# A nanobody against a Mesorhizobium DUF190 protein

The target is a DUF190 domain-containing protein from Mesorhizobium: MVLIEILLPLNDNLGNPFPREVYKHLQEQLTEKFGGVTAYTRSPASGTWNDEAGATRHDEVVLFEIMAETLDAAFWQTLKGKLADQFEQDDVIVRATEITCL

The starting binder is a nanobody (VHH) of 119 residues: EVQLVESGGGVVQPGGSLRLSCAASGFTFSDYNMSWVRQAPGKGPEWVSRITAFMGYTYYADSVKGRFTISRDNSKNTLYLQMNSLRPEDTALYYCARWTREENSYNSSSQGTLVTVSS

Backbone model:
């Protein structure tokens, strides 16, 4: 089995949150294809920096986790490019890890 | 070769409406984010609106929000800008632009279409 992780920005380049519908739409599409998708906000230790004046949540991401029986590299490469364009980013992290589900 | 050709500009009174079109060729139109940019006489370029390819989400500059509507017809390789409640400050050369990851920017080589709003 393969665990696929997609890291998407929470905020645009001006610091504004993307519409929640963008993440919901993606989750619905991936759930239809793979049967189950977990999405949640991932914040690196930005809470420690929030005690400093002017700390922002530029480092926050939305993490999608998908489990698939096999890795369809062509599908994920295509989706990675579409997401990069959707979020107007140079690149979007899509990574796959071999896993054993117990 | 990438080509973008704008049309639909003209002279209109304040409060009037115009619909701009941008005909695209030389690339797979449906794969690219698109935008409208305007340049008033003696000023730099100002992005007006953009629409994404994958999910079709639209974004607007505050100065046009609620008055202008961007749309696309992928079957006709055409981008549109519906402009309502036009004001004299909307007078500008309007042109469309294409997003590319390689350049990390919206780019255009087009001539544009002139919109003049005057009484």
């Amino acid at each position: 089995m393969v665990l696929i992780e997609i890291l998407l920005p929470l905020n645009d380049n001006l610091g504004n949150p993307f519409p929640r519908e963008v993440y919901k739409h993606l989750q619905e599409q991936l759930t239809e294809k793979f049967g189950g998708v977990t999405a949640y906000t991932r914040s690196p230790a930005s809470g420690t920096w929030n005690d400093e004046a002017g700390a922002t949540r530029h480092d926050e991401v939305v993490l999608f986790e998908i489990m698939a029986e096999t890795l369809d590299a062509a599908f994920w490469q295509t989706l990675k490019g579409k997401l990069a364009d959707q979020f107007e980013q140079d690149d979007v992290i899509v990574r796959a890890t071999e896993i054993t589900c117990l | 070769e990438v080509q973008l050709v704008e049309s639909g500009g003209g002279v209109v009174q304040p409060g009037g409406s115009l619909r701009l079109s941008c005909a695209a060729s030389g690339f797979t139109f449906s794969d690219y984010n698109m935008s409208w940019v305007r340049q008033a006489p003696g000023k730099g370029p100002e992005w007006v609106s953009r629409i994404t390819a994958f999910m079709g989400y639209t974004y607007y500059a505050d100065s046009v929000k609620g008055r202008f509507t961007i749309s696309r017809d992928n079957s006709k390789n055409t981008l549109y800008l519906q402009m309502n409640s036009l004001r004299p400050e909307d007078t500008a050369l309007y042109y469309c632009a294409r997003w590319t990851r390689e350049e990390n920017s919206y780019n255009s080589s087009s001539q544009g279409t002139l919109v003049t709003v005057s009484s």

Residues are numbered sequentially along each chain, not by an antibody scheme. Every structure and binding outcome here is a computational prediction, not a measurement.

The site spans two target helices and nearby loops. One helix supplies V22, H25, L26 and Q29, and the other includes L79 through Q86. The loop after it carries E88, Q89 and D90, while N13, L14, F18 and P19 lie in loop sequence near the start of the chain.

The site has a hydrophobic side and an acidic side. On the first, binder F54, M55 and Y57, from the CDR2 loop, rest against the helices, and binder T52 hydrogen bonds to target Q86. On the second, binder R50 forms a salt bridge with target E88, and the CDR3 loop reaches target D85, E88 and D90. Each design below is made from the incumbent, the best design so far, and compared with it.

## The acidic loop and the flanks of the CDRs

The first design carries N104L, and its predicted effect is strongly negative. Binder N104, in CDR3, hydrogen bonds to target D90. Leucine is similar in size but cannot donate that bond, and a hydrocarbon is probably a poor neighbor for the carboxylate. The mutant cannot be placed reliably on the target, so its own contacts are unknown.

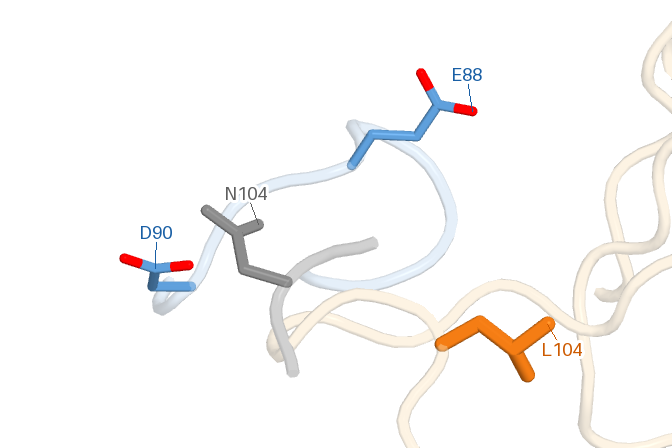
N104L laid onto the incumbent's pose, with the old side chain in gray, the new one in orange, and target E88 and D90 in blue. In every panel, a dashed line is a polar contact in that particular model; the text goes by what most predictions agree on, which may be fewer bonds.

T58P has a large negative predicted effect. Binder T58, at the end of CDR2, makes no stable contact with the target, and the mutant's position is uncertain, so contacts do not explain the result. Proline restricts the backbone and removes an amide hydrogen, which may disturb the strand carrying binder Y57.

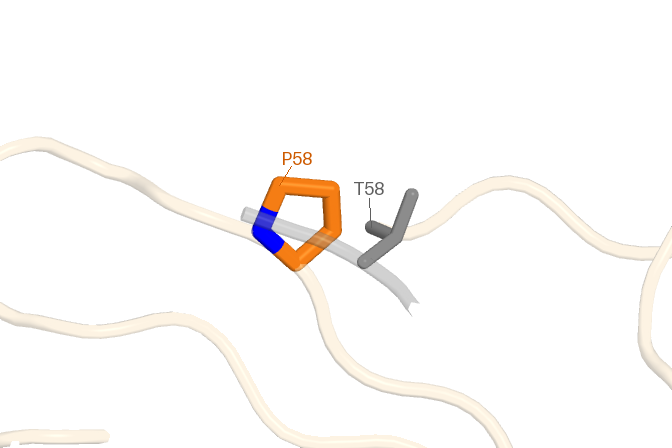
T58P, with no target residue near enough to draw.

For N33H+Y59F, the predicted effect is sharply negative. Binder N33, in CDR1, hydrogen bonds to the backbone of target D85, while binder Y59 only grazes target F18, P19 and Q86. No dependable complex emerges for the mutant. A histidine ring may not fit where the small amide does, but the lost tyrosine hydroxyl could also matter, and this design cannot separate the two.

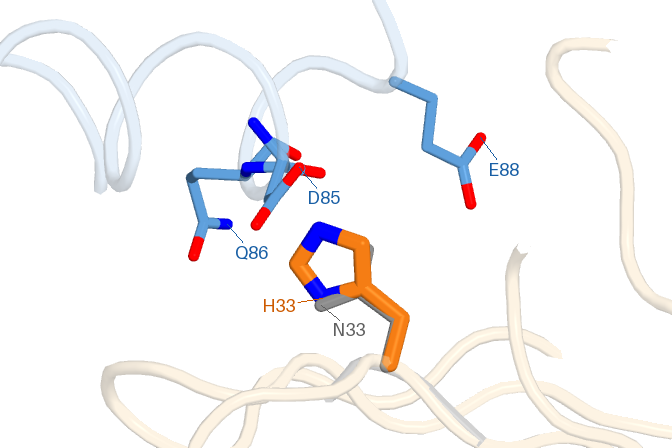
N33H laid onto the incumbent's pose, beside target D85, Q86 and E88.

Next comes N107D, whose predicted effect is strongly negative. Binder N107, late in CDR3, has no lasting target contact, and the mutant has no trustworthy placement, leaving contacts uninformative. One possibility is that added negative charge is unwelcome in a loop facing an acidic surface.

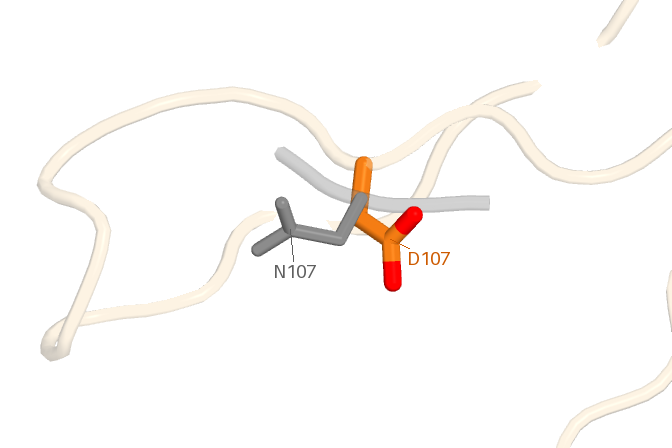
N107D, with no target residue within drawing range.

## The hydrophobic face of the helices

F54Y produces a large negative predicted effect. Binder F54 lies against target L79, K82, L83 and Q86, and with tyrosine the nanobody no longer settles into a clear position. The only addition is a hydroxyl, which suggests that this patch lacks either room or a hydrogen-bonding partner at the tip of the ring.

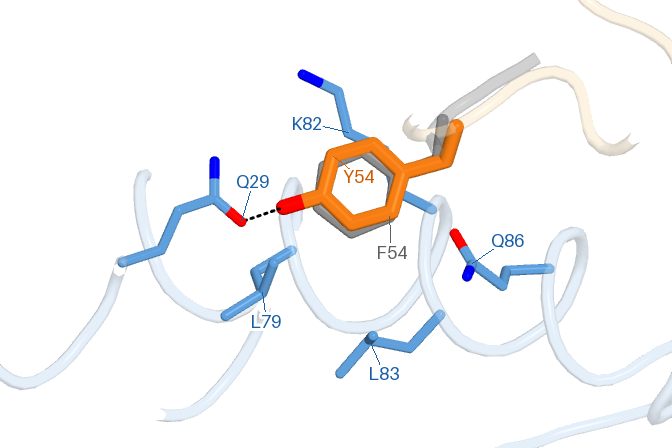
F54Y among target Q29, L79, K82, L83 and Q86.

With M55H, the predicted effect is negative. Binder M55 bridges the helices, touching target V22, L26 and Q86, and its backbone hydrogen bonds to that glutamine. Where the histidine would sit is uncertain. A rigid, polar ring probably suits the valine and leucine less well than a flexible, nonpolar chain does.

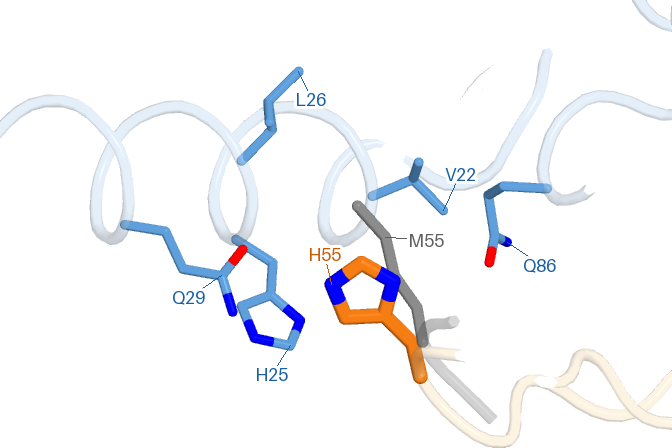
M55H laid onto the incumbent's pose, near target V22, H25, L26, Q29 and Q86.

## Along the second helix and into the acidic loop

The predicted effect of R101Y is strongly negative. Binder R101 rests on target G81 and D85 and forms a salt bridge with the aspartate. The mutant yields no reliable arrangement of the two proteins. Tyrosine keeps the bulk but not the charge, so the missing salt bridge is a likely cause.

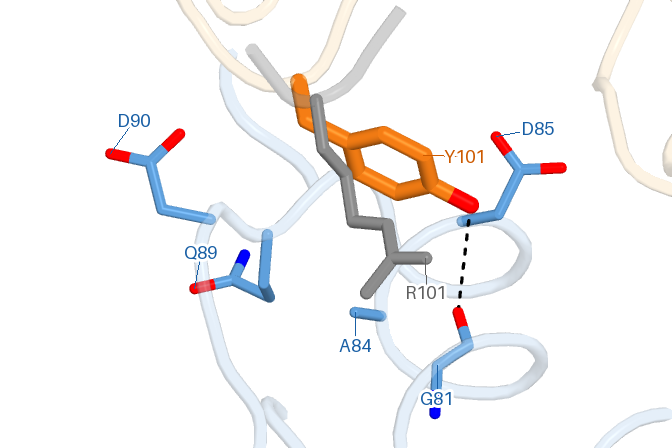
R101Y with target G81, A84, D85, Q89 and D90.

W99N gives a steeply negative predicted effect. Binder W99, at the base of CDR3, presses its broad ring against target E88. The mutant's contacts cannot be read with confidence, but asparagine is presumably too small to supply that surface, and it may also support the loop less well.

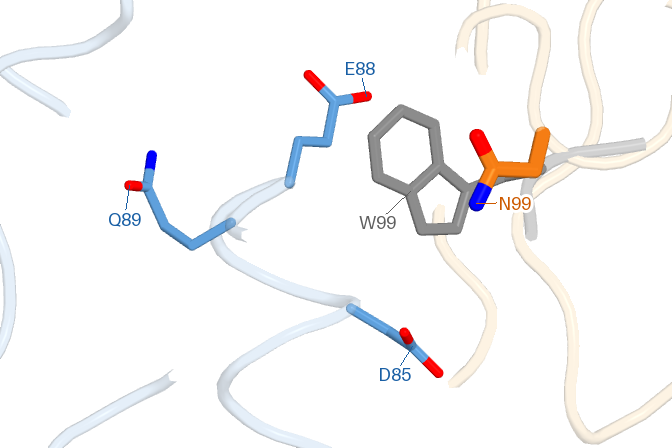
W99N laid onto the incumbent's pose, next to target D85, E88 and Q89.

In the design D31R+F54T, the predicted effect is heavily negative. Binder D31 only brushes target D85, whereas binder F54 covers the patch around target L79 and L83. The mutant finds no well-defined position. Arginine might seem a good match for an acidic site, and small, polar threonine a poor substitute for a phenyl ring, but neither mutation is tested alone.

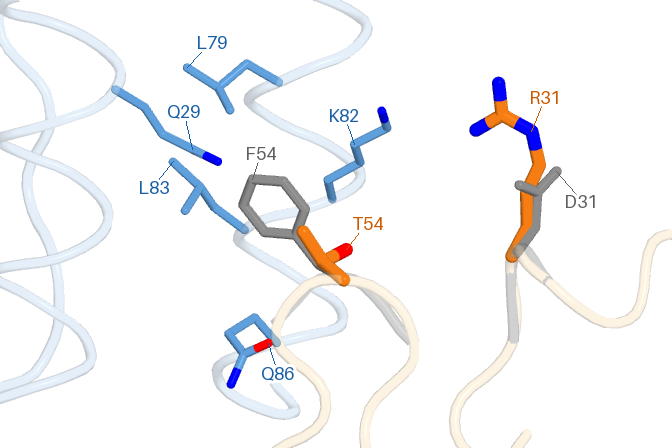
D31R+F54T laid onto the incumbent's pose, with target Q29, L79, K82, L83 and Q86.

N104R has a positive predicted effect, and this design becomes the incumbent. Where binder N104 hydrogen bonds to target D90, R104 lies against that aspartate and reaches over to hydrogen bond with target N13. Its neighbors gain contacts too: binder R101 now hydrogen bonds to the backbone of target G81 and touches target D90, and binder Y106 leans on target E88.

Arginine's length and hydrogen-bond donors probably let it link two target loops, a reading that also fits the poor showing of leucine. Its charge may suit the acidic surroundings, although it forms no salt bridge in the model.

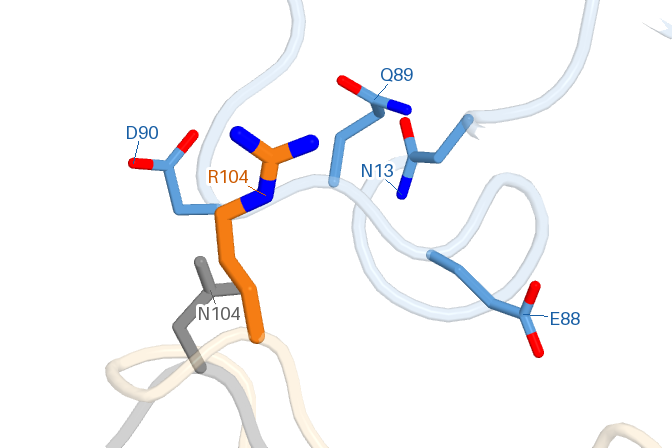
N104R with target N13, E88, Q89 and D90.

## The CDR2 turn, together with CDR3

For G56N+R104N, the predicted effect is strongly negative. Binder G56 makes only glancing contact with target Q86, and the reversion removes the arginine that reaches target N13. The mutant cannot be positioned with confidence. Undoing the earlier gain probably accounts for some of the loss, and the CDR2 turn may also need glycine's flexibility, though G56N is not tested with R104 present.

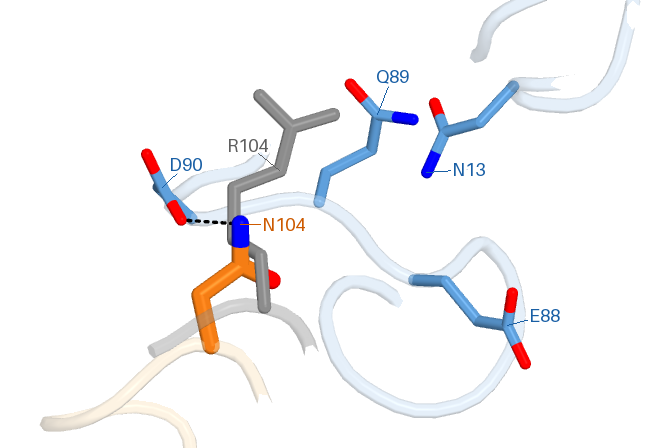
R104N beside target N13, E88, Q89 and D90.

A53G has a negative predicted effect. Neither alanine nor glycine at this binder position holds a steady target contact, yet the hydrogen bond from binder R101 to the backbone of target G81 disappears. Glycine may loosen CDR2 and shift how the nanobody sits, but the local contacts offer no explanation.

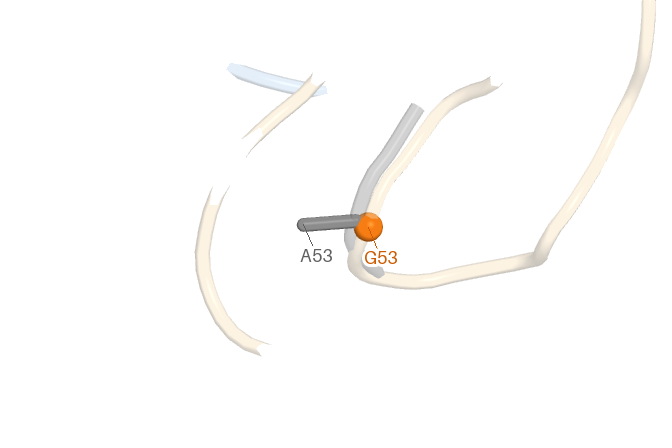
A53G, with no target residue close enough to show.

With M55F+R101Q, the predicted effect is sharply negative. In the incumbent, binder M55 touches target V22, H25, L26 and Q86. Binder R101 contacts target G81, A84 and D90 alongside its salt bridge to target D85. The mutant's placement is unresolved. Loss of the charge would fit the result for R101Y, but a stiff phenyl ring at position 55 could contribute as well.

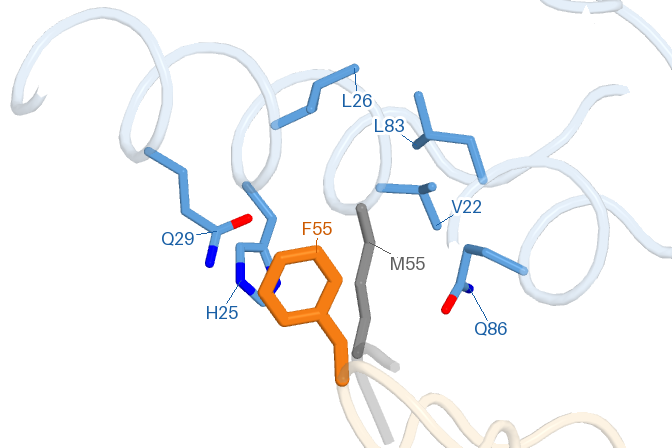
M55F laid onto the incumbent's pose, among target V22, H25, L26, Q29, L83 and Q86.

M55G+R104N brings a large negative predicted effect. It removes both the binder side chain that spans the helices and the arginine that contacts target N13 and D90, and no convincing complex results. Both sides of the interface plausibly suffer, in unknown proportions.

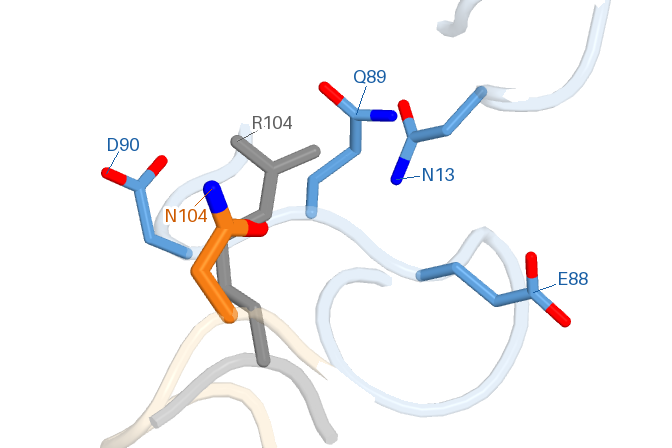
R104N, shown with target N13, E88, Q89 and D90.

The predicted effect of Y57W is negative. In the incumbent, binder Y57 sits on target P19 and V22. Tryptophan keeps the valine contact but trades the proline for target E21. Aromatic rings often pair well with proline, so the larger ring may have moved to a less suitable surface.

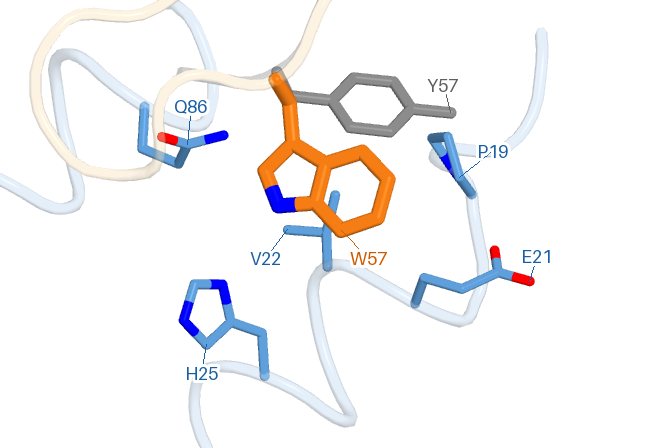
Y57W near target P19, E21, V22, H25 and Q86.

For M55L+T100V, the predicted effect is positive, and the design replaces the incumbent. Binder L55 keeps methionine's contacts with target H25 and Q86, including the backbone hydrogen bond to Q86, but gives up target V22 and L26. Binder position 100 has no stable target contact as either threonine or valine.

The contacts at these positions therefore do not explain the gain. Leucine has less flexibility to lose on binding, and valine might help organize CDR3, but neither mutation can take the credit alone.

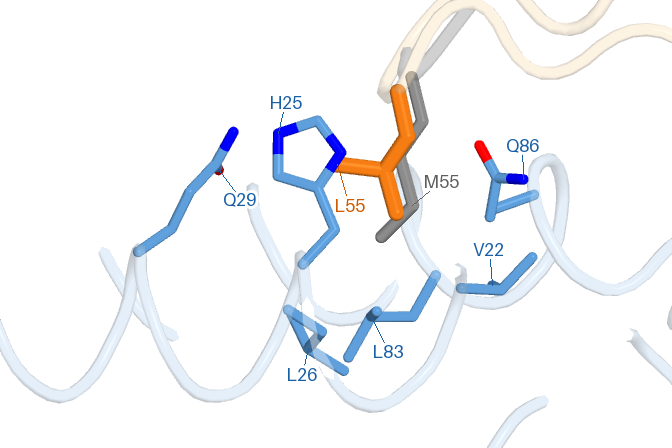
M55L with target V22, H25, L26, Q29, L83 and Q86.

## The whole interface

The best design overall carries M55L+T100V+N104R: EVQLVESGGGVVQPGGSLRLSCAASGFTFSDYNMSWVRQAPGKGPEWVSRITAFLGYTYYADSVKGRFTISRDNSKNTLYLQMNSLRPEDTALYYCARWVREERSYNSSSQGTLVTVSS

Relative to the starting nanobody, the combined predicted effect is strongly positive, although confidence in the modelled interface is only moderate.

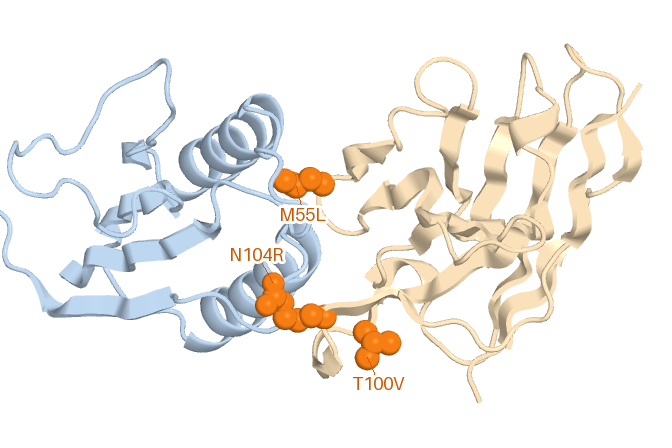
The final complex, with the target in pale blue, the binder in pale orange, and the side chains changed by M55L+T100V+N104R as orange spheres.

On the acidic side of this target, the predictions favor long, positively charged side chains supported by aromatic ones. Binder R50 and R101 form salt bridges with target E88 and D85, respectively, and binder R104 hydrogen bonds to target N13 and Q89 while resting on target D90. Binder W99 covers target D85 and E88 and hydrogen bonds to the former, and binder Y106 hydrogen bonds to the latter. The small polar binder residues N33 and T52 engage the target's D85 backbone and Q86.

On the hydrophobic side, the predictions favor phenylalanine at binder position 54, against target L79, K82 and L83, and a nonpolar, nonaromatic chain such as leucine at 55. Tyrosine is preferred to tryptophan at 57. Binder W47 and Y59 complete the rim, the first on target L14 and the second on target F18 and P19.

The predictions argue against polar groups at binder positions 54 and 55, a small side chain at 99, loss of the charge at 101, and leucine at 104. They also disfavor glycine at 53, proline at 58 and aspartate at 107, so a position with no steady target contact is not necessarily free to change.